Target: Quercetin dioxygenase-like cupin family protein, from Alphaproteobacteria: MSPSNPKTMTVSHPGKAVRSPEGVATAPFWVEMLLEGGDGENTAMRATLDPGTITRWHTHPKGQLLYVLSGRGLAQNEGGPVENLRAGDAVWFAPGERHWHGAANDSPFSYVSIQPSENGSAVEWLDHVERRP

Starting binder, a 66-residue minibinder: SRREREGRRFLAEMRRKLLAAVRAGRMSHLGTMEFDALVADYTRAVRKNDPAREEYAEKMRELVNG

In silico complex, binder last:
Amino acid sequence: MSPSNPKTMTVSHPGKAVRSPEGVATAPFWVEMLLEGGDGENTAMRATLDPGTITRWHTHPKGQLLYVLSGRGLAQNEGGPVENLRAGDAVWFAPGERHWHGAANDSPFSYVSIQPSENGSAVEWLDHVERRP
Amino acid sequence: SRREREGRRFLAEMRRKLLAAVRAGRMSHLGTMEFDALVADYTRAVRKNDPAREEYAEKMRELVNG
């Protein structure tokens, strides 16, 4: 019995954040699942990162839409410039696009992200980012 | 190398068990993120012949079997 999006309206209230998995970023960050889904379905989470916390390089098999809630963030695709992110900004990372994102060194950063899975995986983790700012 | 081929066979087995757990509703989205981080670290440890690969392998087994 495979997981799937709920078949009717649901409301998720704040207060269920948990620590991020080990080894995905330079420091733990806090995640709250907003919507669970099966392969190919919308699966969404809210993340809150302390200043200076950034993810490893990674890809998403179905892409990732990231919408900034608060603070100041950074994002970069492979070969591109580091982009500065602020509340209200949205970032699309295409399927297979190698990228990282995180909090600016002097600001926390919070966002909602949507990254559907494929074959039970929503992410392929790569190497850690060498620290640049 | 033989070590790298054996590592790929192990990962294929773990991926299959992960998928079974996901389909049975026994694995959350965050659980799959943790598994994928272990895959990356295991793969690097295999390439470097780093004995830490055994710890990553054990964690993957626990995750997919729990």

Every structure and every verdict on binding below was computed by structure prediction; nothing here was measured in a lab.

## Step 1: Ala37 to glutamate

The first replacement put glutamate in place of Ala37, in the binder's helix 2. It was strongly disfavored by the calculation, and the parent stayed as it was. In the parent, Ala37 rested its small methyl group against the target's Trp125. With glutamate the prediction no longer placed the binder confidently, so there are no new contacts to read. A likely reason is that a longer, charged side chain suits the space beside that tryptophan poorly.

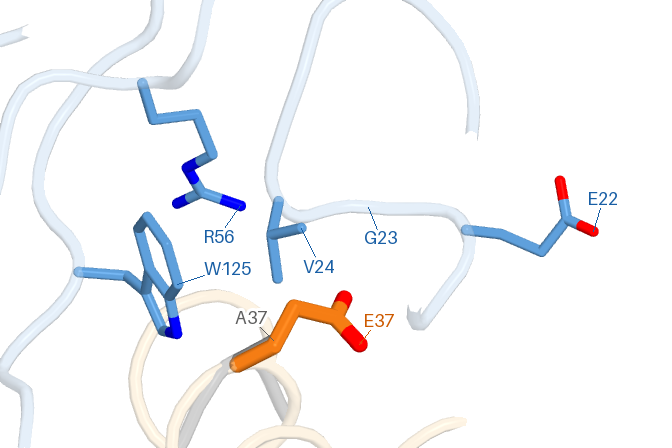
Glutamate (orange) in place of Ala37 (gray), with the target's Glu22, Gly23, Val24, Arg56 and Trp125 in blue. Dashes in these pictures mark polar contacts in a single prediction; the discussion ignores those that don't recur across predictions.

## Step 2: Arg23 to glutamate, Gly25 to alanine

Two replacements came together here: glutamate in place of Arg23, at the end of helix 1, and alanine in place of Gly25, in the loop that follows. The pair ranked far lower than the parent and was dropped. Arg23 had been hydrogen bonding, backbone to backbone, with the target's Met1 and Ser2, while Gly25 only grazed Met1. The new complex had no reliable placement. Neither replacement can be blamed separately, and the contacts don't show why the pair failed.

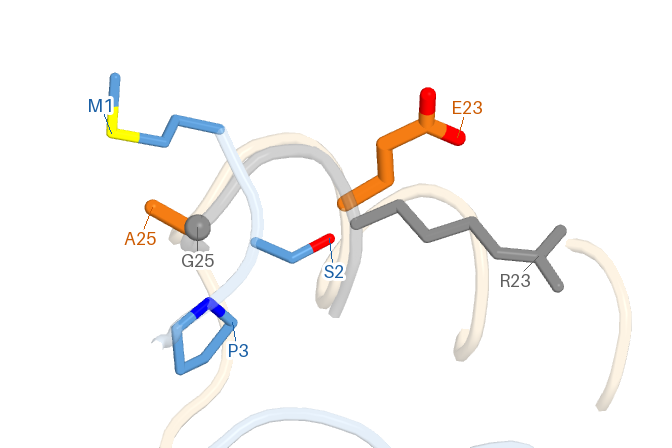
Glutamate in place of Arg23 and alanine in place of Gly25, near the target's Met1, Ser2 and Pro3.

## Step 3: Arg23 to isoleucine

Isoleucine in place of Arg23 was tried alone. The predicted effect was negative, though less severe than in the previous step, and the parent was kept. The backbone hydrogen bonds from residue 23 to the target's Met1 and Ser2 disappeared, and isoleucine made no lasting contact of its own. Losing those bonds fits the lower rank. Since they came from the backbone, however, the contacts don't explain why changing the side chain removed them.

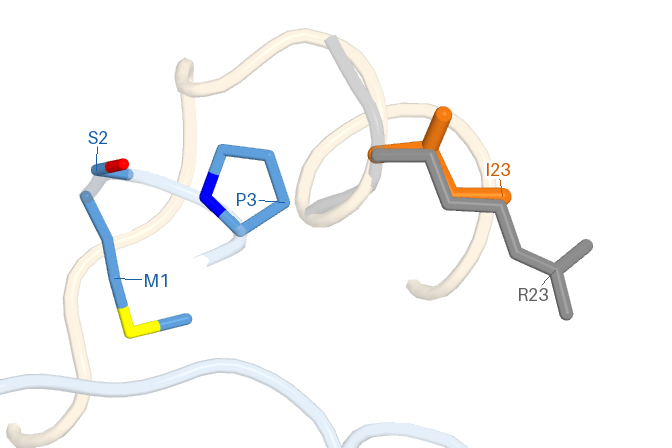
Isoleucine in place of Arg23, with the target's Met1, Ser2 and Pro3.

## Step 4: Glu34 to serine

Next came serine in place of Glu34, in helix 2. The calculation disfavored it by a large margin, so the parent did not change. Glu34 had been lying against the target's Pro21. The serine version gave no trustworthy placement and therefore no contacts to compare. One inference is size: serine is much shorter than glutamate and offers less surface to cover a proline.

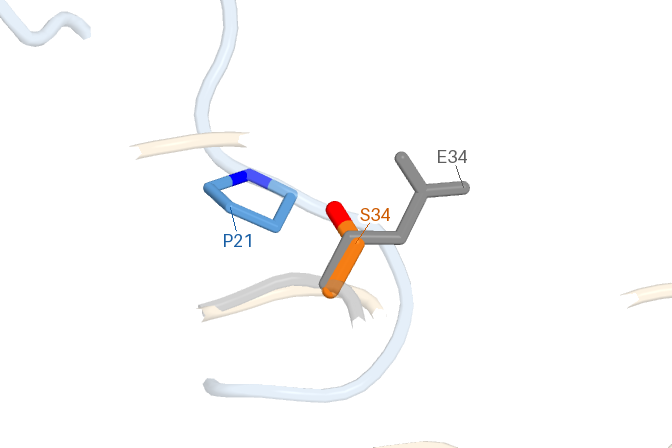
Serine in place of Glu34, beside the target's Pro21.

## Step 5: Gly25 to methionine

Methionine in place of Gly25 put a long side chain in the loop between the helices. It ranked far below the parent and was not carried forward. Methionine did gain a contact, packing against the target's Pro3, where glycine had only brushed Met1. Elsewhere, Arg23 lost its backbone hydrogen bond with the target's Ser2, and His29 lost its packing on Thr43. The added bulk probably shifted the binder enough to cost more than it gained.

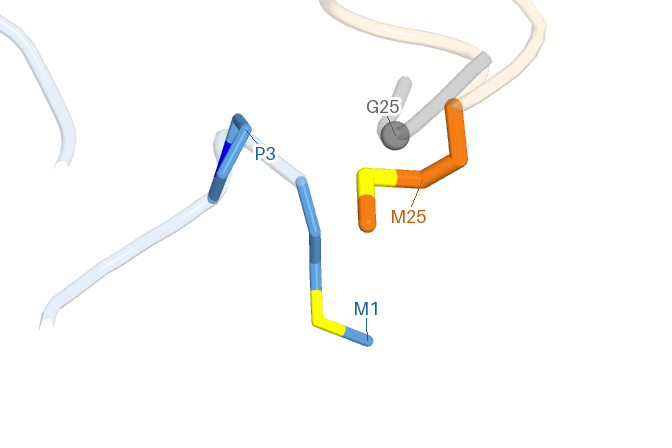
Methionine in place of Gly25, with the target's Met1 and Pro3.

## Step 6: Ala37 to glycine

This step returned to helix 2 with glycine in place of Ala37. The predicted effect was negative, and the parent remained. Alanine's packing on the target's Trp125 was reduced to faint touches on Val24, Arg56 and Trp125. The binder's Met33 picked up packing on the target's Met45, but that did not rescue the design. Glycine has no side chain to fill the space, which probably explains the drop. At this position, both the larger glutamate and the smaller glycine ranked below alanine.

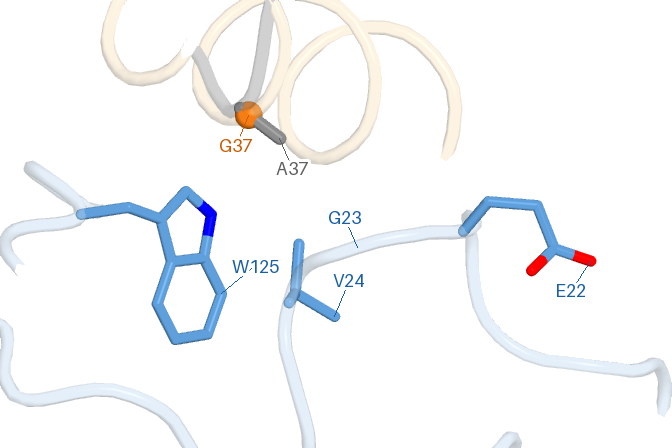
Glycine in place of Ala37, with the target's Glu22, Gly23, Val24 and Trp125.

## Step 7: Arg23 to glutamine, Leu30 to alanine

Glutamine in place of Arg23 was combined with alanine in place of Leu30, which sits in helix 2. Together they ranked far lower, and the parent held. Arg23 had supplied the backbone hydrogen bonds to the target's Met1 and Ser2, and Leu30 had packed on Val31 and Met33. No confident arrangement came back for the pair. Cutting leucine down to alanine removes greasy surface, which may have contributed, but this step can't divide the blame.

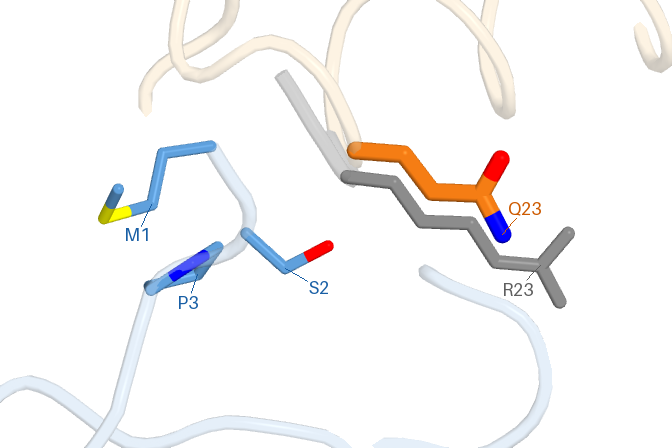
Glutamine in place of Arg23, near the target's Met1, Ser2 and Pro3.

## Step 8: His29 to phenylalanine

Phenylalanine in place of His29, early in helix 2, was favored by the calculation and became the new parent. Histidine had packed on the target's Met33 and Thr43. Phenylalanine kept both contacts and added Gln115 and Ala122, while the binder's Met33 gained packing on the target's Val123. The likely benefit is a larger, less polar aromatic ring that covers more of this mostly uncharged patch.

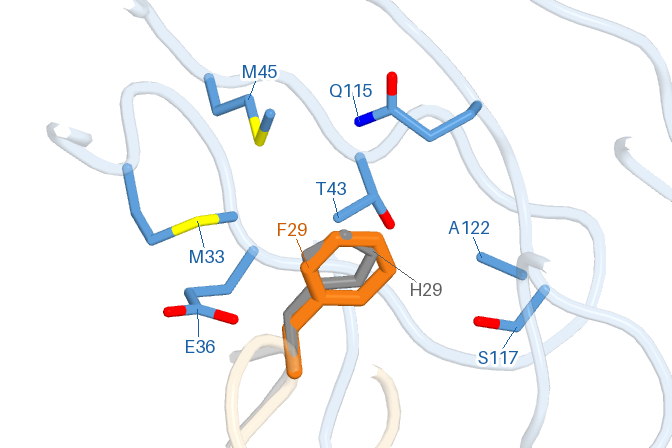
Phenylalanine in place of His29, with the target's Met33, Glu36, Thr43, Met45, Gln115, Ser117 and Ala122.

## Step 9: Arg2 to glutamate

Glutamate in place of Arg2, near the start of helix 1, ranked level with the parent. With no gain to justify it, the replacement was not carried forward. Neither the arginine nor the glutamate made a steady contact with the target. Even a full reversal of charge seems to matter little this far from the interface.

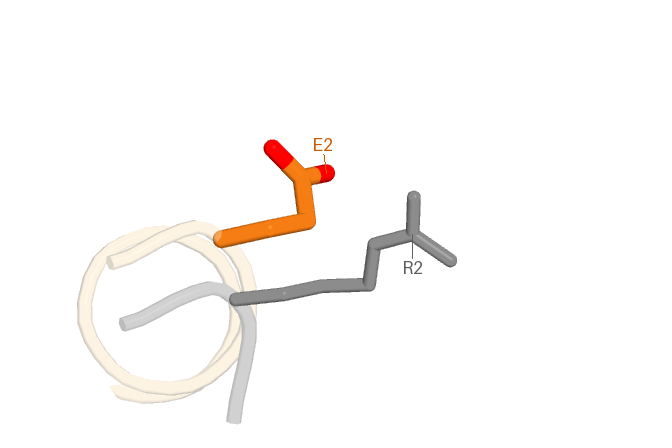
Glutamate in place of Arg2, where no target residue is close enough to be drawn.

## Step 10: Leu30 to glutamate

Glutamate in place of Leu30 tested this helix 2 position by itself. It ranked far lower, leaving the parent in place. In that parent, Leu30 packed on the target's Pro21, Val31 and Met33, a thoroughly hydrophobic set of neighbors. With glutamate, the binder could not be placed with confidence. The probable reason is that a negative charge is a poor replacement for leucine among greasy side chains.

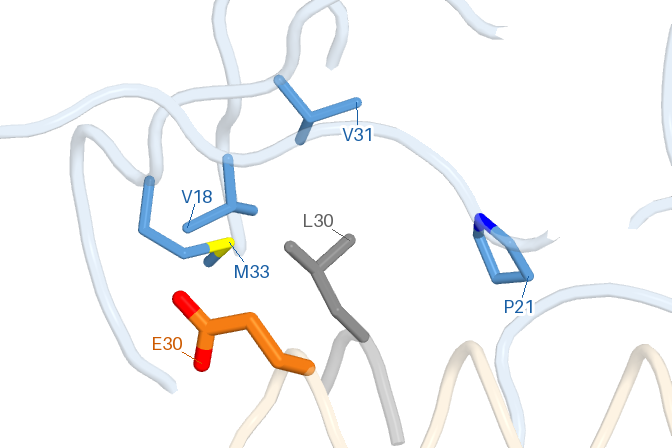
Glutamate in place of Leu30, with the target's Val18, Pro21, Val31 and Met33.

## Step 11: Asp36 to glutamate

Glutamate in place of Asp36, in helix 2, extended the side chain by one carbon and kept its charge. The predicted effect was positive, and this version became the parent. The hydrogen bond to the target's Ser121 survived, and the new side chain also packed on Ser121 and Val123. Two contacts vanished elsewhere: Leu30 with the target's Met33, and the binder's Met33 with Val123. The extra length, with the polar end retained, probably outweighed those losses.

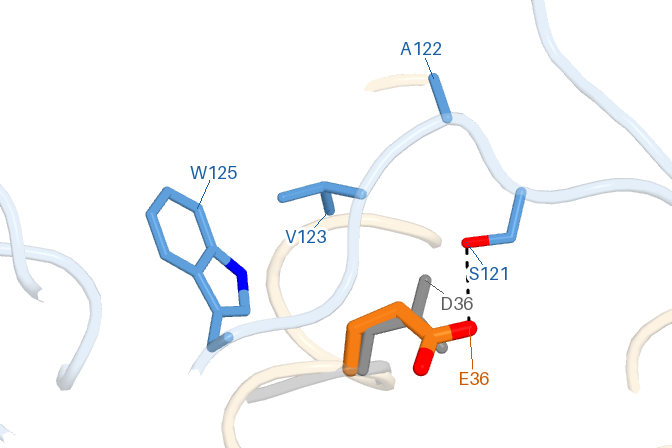
Glutamate in place of Asp36, with the target's Ser121, Ala122, Val123 and Trp125.

## Step 12: Leu19 to isoleucine, Glu36 to valine

Two replacements were made at once: isoleucine in place of Leu19, in helix 1, and valine in place of the new Glu36. The combination was heavily disfavored, and the parent stayed. Leu19 had packed on the target's Asn119, while Glu36 had bonded to Ser121 and packed on Ser121 and Val123. The prediction gave no dependable pose. Valine cannot make glutamate's side-chain hydrogen bond, which may be part of the problem, but the two changes were not separated.

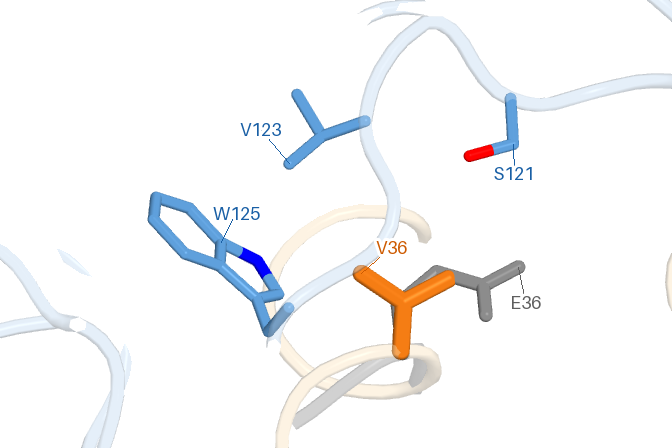
Valine in place of Glu36, with the target's Ser121, Val123 and Trp125.

## Step 13: Thr32 to isoleucine

Isoleucine in place of Thr32, in helix 2, ranked far lower than the parent and was discarded. Threonine had only skimmed the target's Gly120, whereas isoleucine packed on Ser121. That contact came with losses: Leu19 no longer packed on Asn119, and Glu36 no longer packed on Ser121. The bulkier side chain may have crowded out its neighbors' contacts.

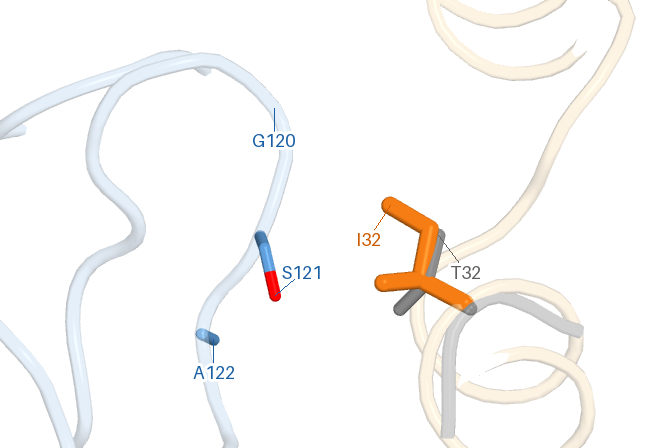
Isoleucine in place of Thr32, with the target's Gly120, Ser121 and Ala122.

## Step 14: Leu19 to glutamate

Glutamate in place of Leu19, in helix 1, made essentially no difference to the ranking, so the parent was retained. Leucine's packing on the target's Asn119 weakened to a glancing touch, while Leu30 regained packing on Met33. The small loss and small gain may have offset each other. Asn119 is itself polar, so a hydrophobic partner is probably not essential there.

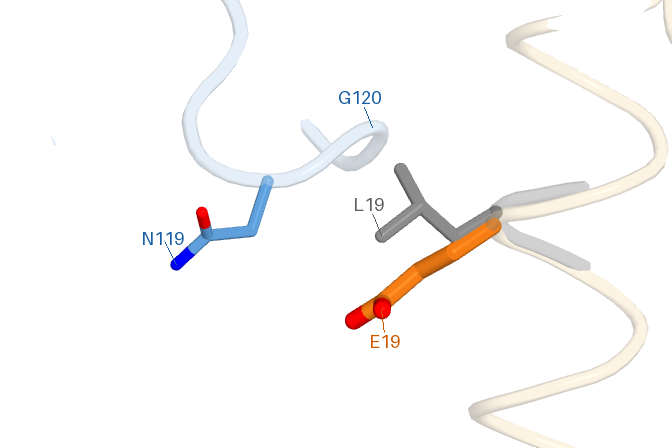
Glutamate in place of Leu19, with the target's Asn119 and Gly120.

## Step 15: Asp41 to tyrosine

Tyrosine in place of Asp41, further along helix 2, was disfavored by a wide margin, and the parent was unchanged. Asp41 had formed a salt bridge with the target's Arg56. Tyrosine packed on Gly23 instead. Val22 gained packing on Gly120, and Leu30 exchanged its contact with Pro21 for one with Met33. The loss of the charge pair is the likeliest reason, since neutral tyrosine cannot replace it.

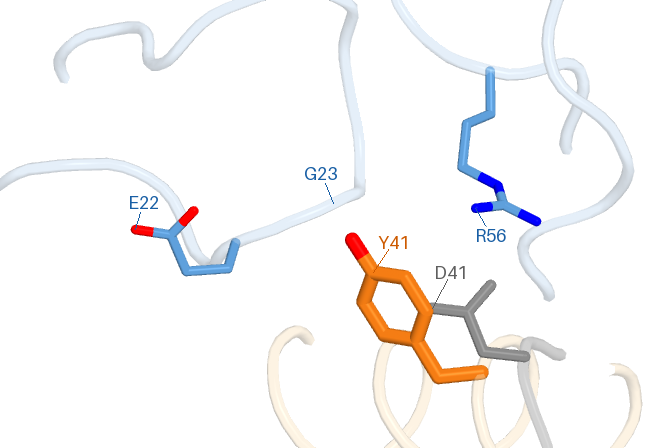
Tyrosine in place of Asp41, with the target's Glu22, Gly23 and Arg56.

## Step 16: Phe29 to methionine, Leu30 to alanine

Methionine in place of Phe29 was paired with alanine in place of Leu30, its neighbor in helix 2. The pair ranked far lower, and the parent survived. Phe29 had touched the target's Met33, Thr43, Gln115 and Ala122; methionine kept only Met33. Alanine barely reached Pro21, where leucine had packed on both Pro21 and Val31. The binder's Met33 gained Pro21 but lost its packing on Trp125. The loss of hydrophobic contact fits the result, without showing which replacement did more harm.

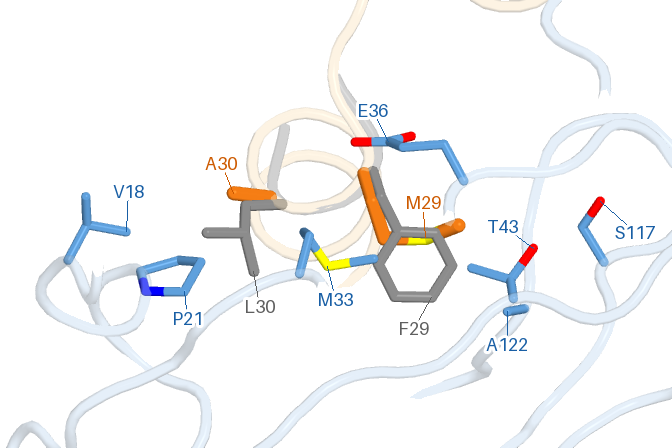
Methionine in place of Phe29 and alanine in place of Leu30, with the target's Val18, Pro21, Met33, Glu36, Thr43, Ser117 and Ala122.

## Step 17: Glu36 to isoleucine

Isoleucine in place of Glu36 tested a hydrophobic side chain here on its own. The predicted effect was strongly negative, and the parent was kept. Isoleucine packed on the target's Glu124 and Trp125, but the hydrogen bond to Ser121 was gone. New packing by Leu30 on Met33 and by Thr32 on Ser121 did not compensate. Losing the polar, charged group is the probable cause.

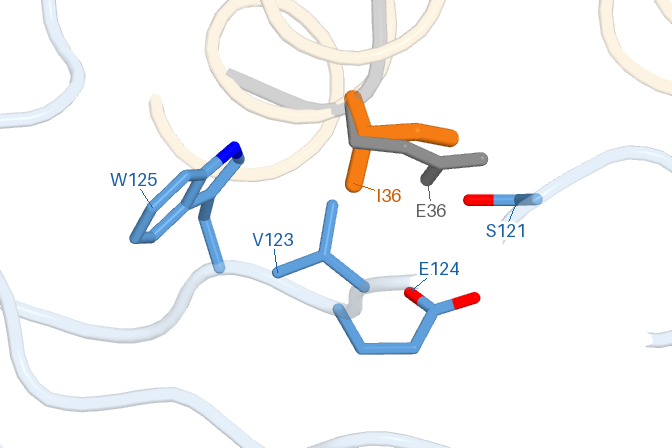
Isoleucine in place of Glu36, with the target's Ser121, Val123, Glu124 and Trp125.

## Step 18: Phe29 to methionine

Methionine in place of Phe29 was now tried alone. It ranked lower, though not by the large margin seen when it was paired with alanine at position 30, and the parent stayed. Methionine packed on the target's Met33, Thr43, Met45 and Gln115, giving up Ala122, while the binder's Met33 gained Pro21. The contacts look nearly as good as before, so they don't explain the drop. The loss of the aromatic ring may matter.

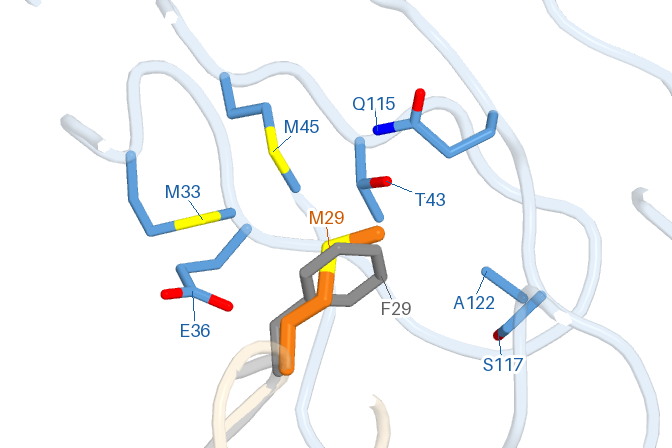
Methionine in place of Phe29, with the target's Met33, Glu36, Thr43, Met45, Gln115, Ser117 and Ala122.

## Step 19: Leu18 to lysine, Glu34 to tyrosine

Lysine in place of Leu18, in helix 1, came together with tyrosine in place of Glu34, in helix 2. The calculation favored the pair, which became the new parent. Leu18 had barely met the target's Gly120. Lysine's side chain hydrogen bonded to the backbone of Asn119 and Gly120 and to Ser121. Tyrosine packed on Pro21, as glutamate had, and Ala37 gained packing on Gly23. The new polar contacts are a plausible source of the gain, but the two replacements were never tested apart.

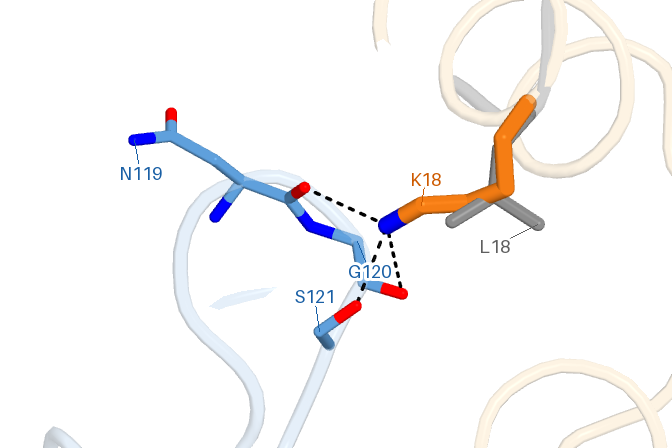
Lysine in place of Leu18, with the target's Asn119, Gly120 and Ser121.

## The final design

The last parent was the best design overall, and it ranked far higher than the starting binder. It carries lysine at 18, phenylalanine at 29, tyrosine at 34 and glutamate at 36.

Final sequence: SRREREGRRFLAEMRRKKLAAVRAGRMSFLGTMYFEALVADYTRAVRKNDPAREEYAEKMRELVNG

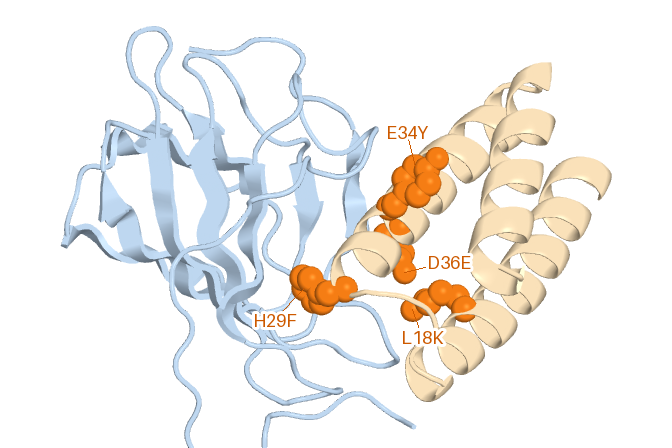
The whole final complex, with the target in pale blue, the binder in pale orange, and the side chains that differ from the start as orange spheres.

## What this target wants from a binder

The predictions favor a helix 2 that combines greasy and charged side chains, each in its own place. Position 29 favors a large aromatic: phenylalanine ranked above both histidine and methionine against the target's Met33, Thr43, Gln115 and Ala122. Position 30 favors leucine, facing Pro21 and Val31. Glutamate there was strongly disfavored, and alanine appeared only in pairs that failed. Position 37 favors alanine, since glycine and glutamate both ranked lower.

Acidic side chains are favored at two places. At position 36, glutamate outranked aspartate beside Ser121 and Val123; isoleucine failed alone, and valine failed in a pair. At position 41, aspartate pairs with the target's Arg56, and tyrosine was a poor substitute.

Near the target's Pro21, position 34 seems to want a side chain with reach. Serine fared badly, while tyrosine came in with the successful pair. Lysine at 18, from that same pair, is promising beside Asn119, Gly120 and Ser121, but its separate value is unknown.

The predictions advise against disturbing the end of helix 1 and the loop after it. Every replacement tried at Arg23 ranked lower, though only isoleucine was tested alone, and methionine at Gly25 was costly. Extra bulk at Thr32 is also best avoided. Positions 2 and 19 look more forgiving: glutamate changed little at either one.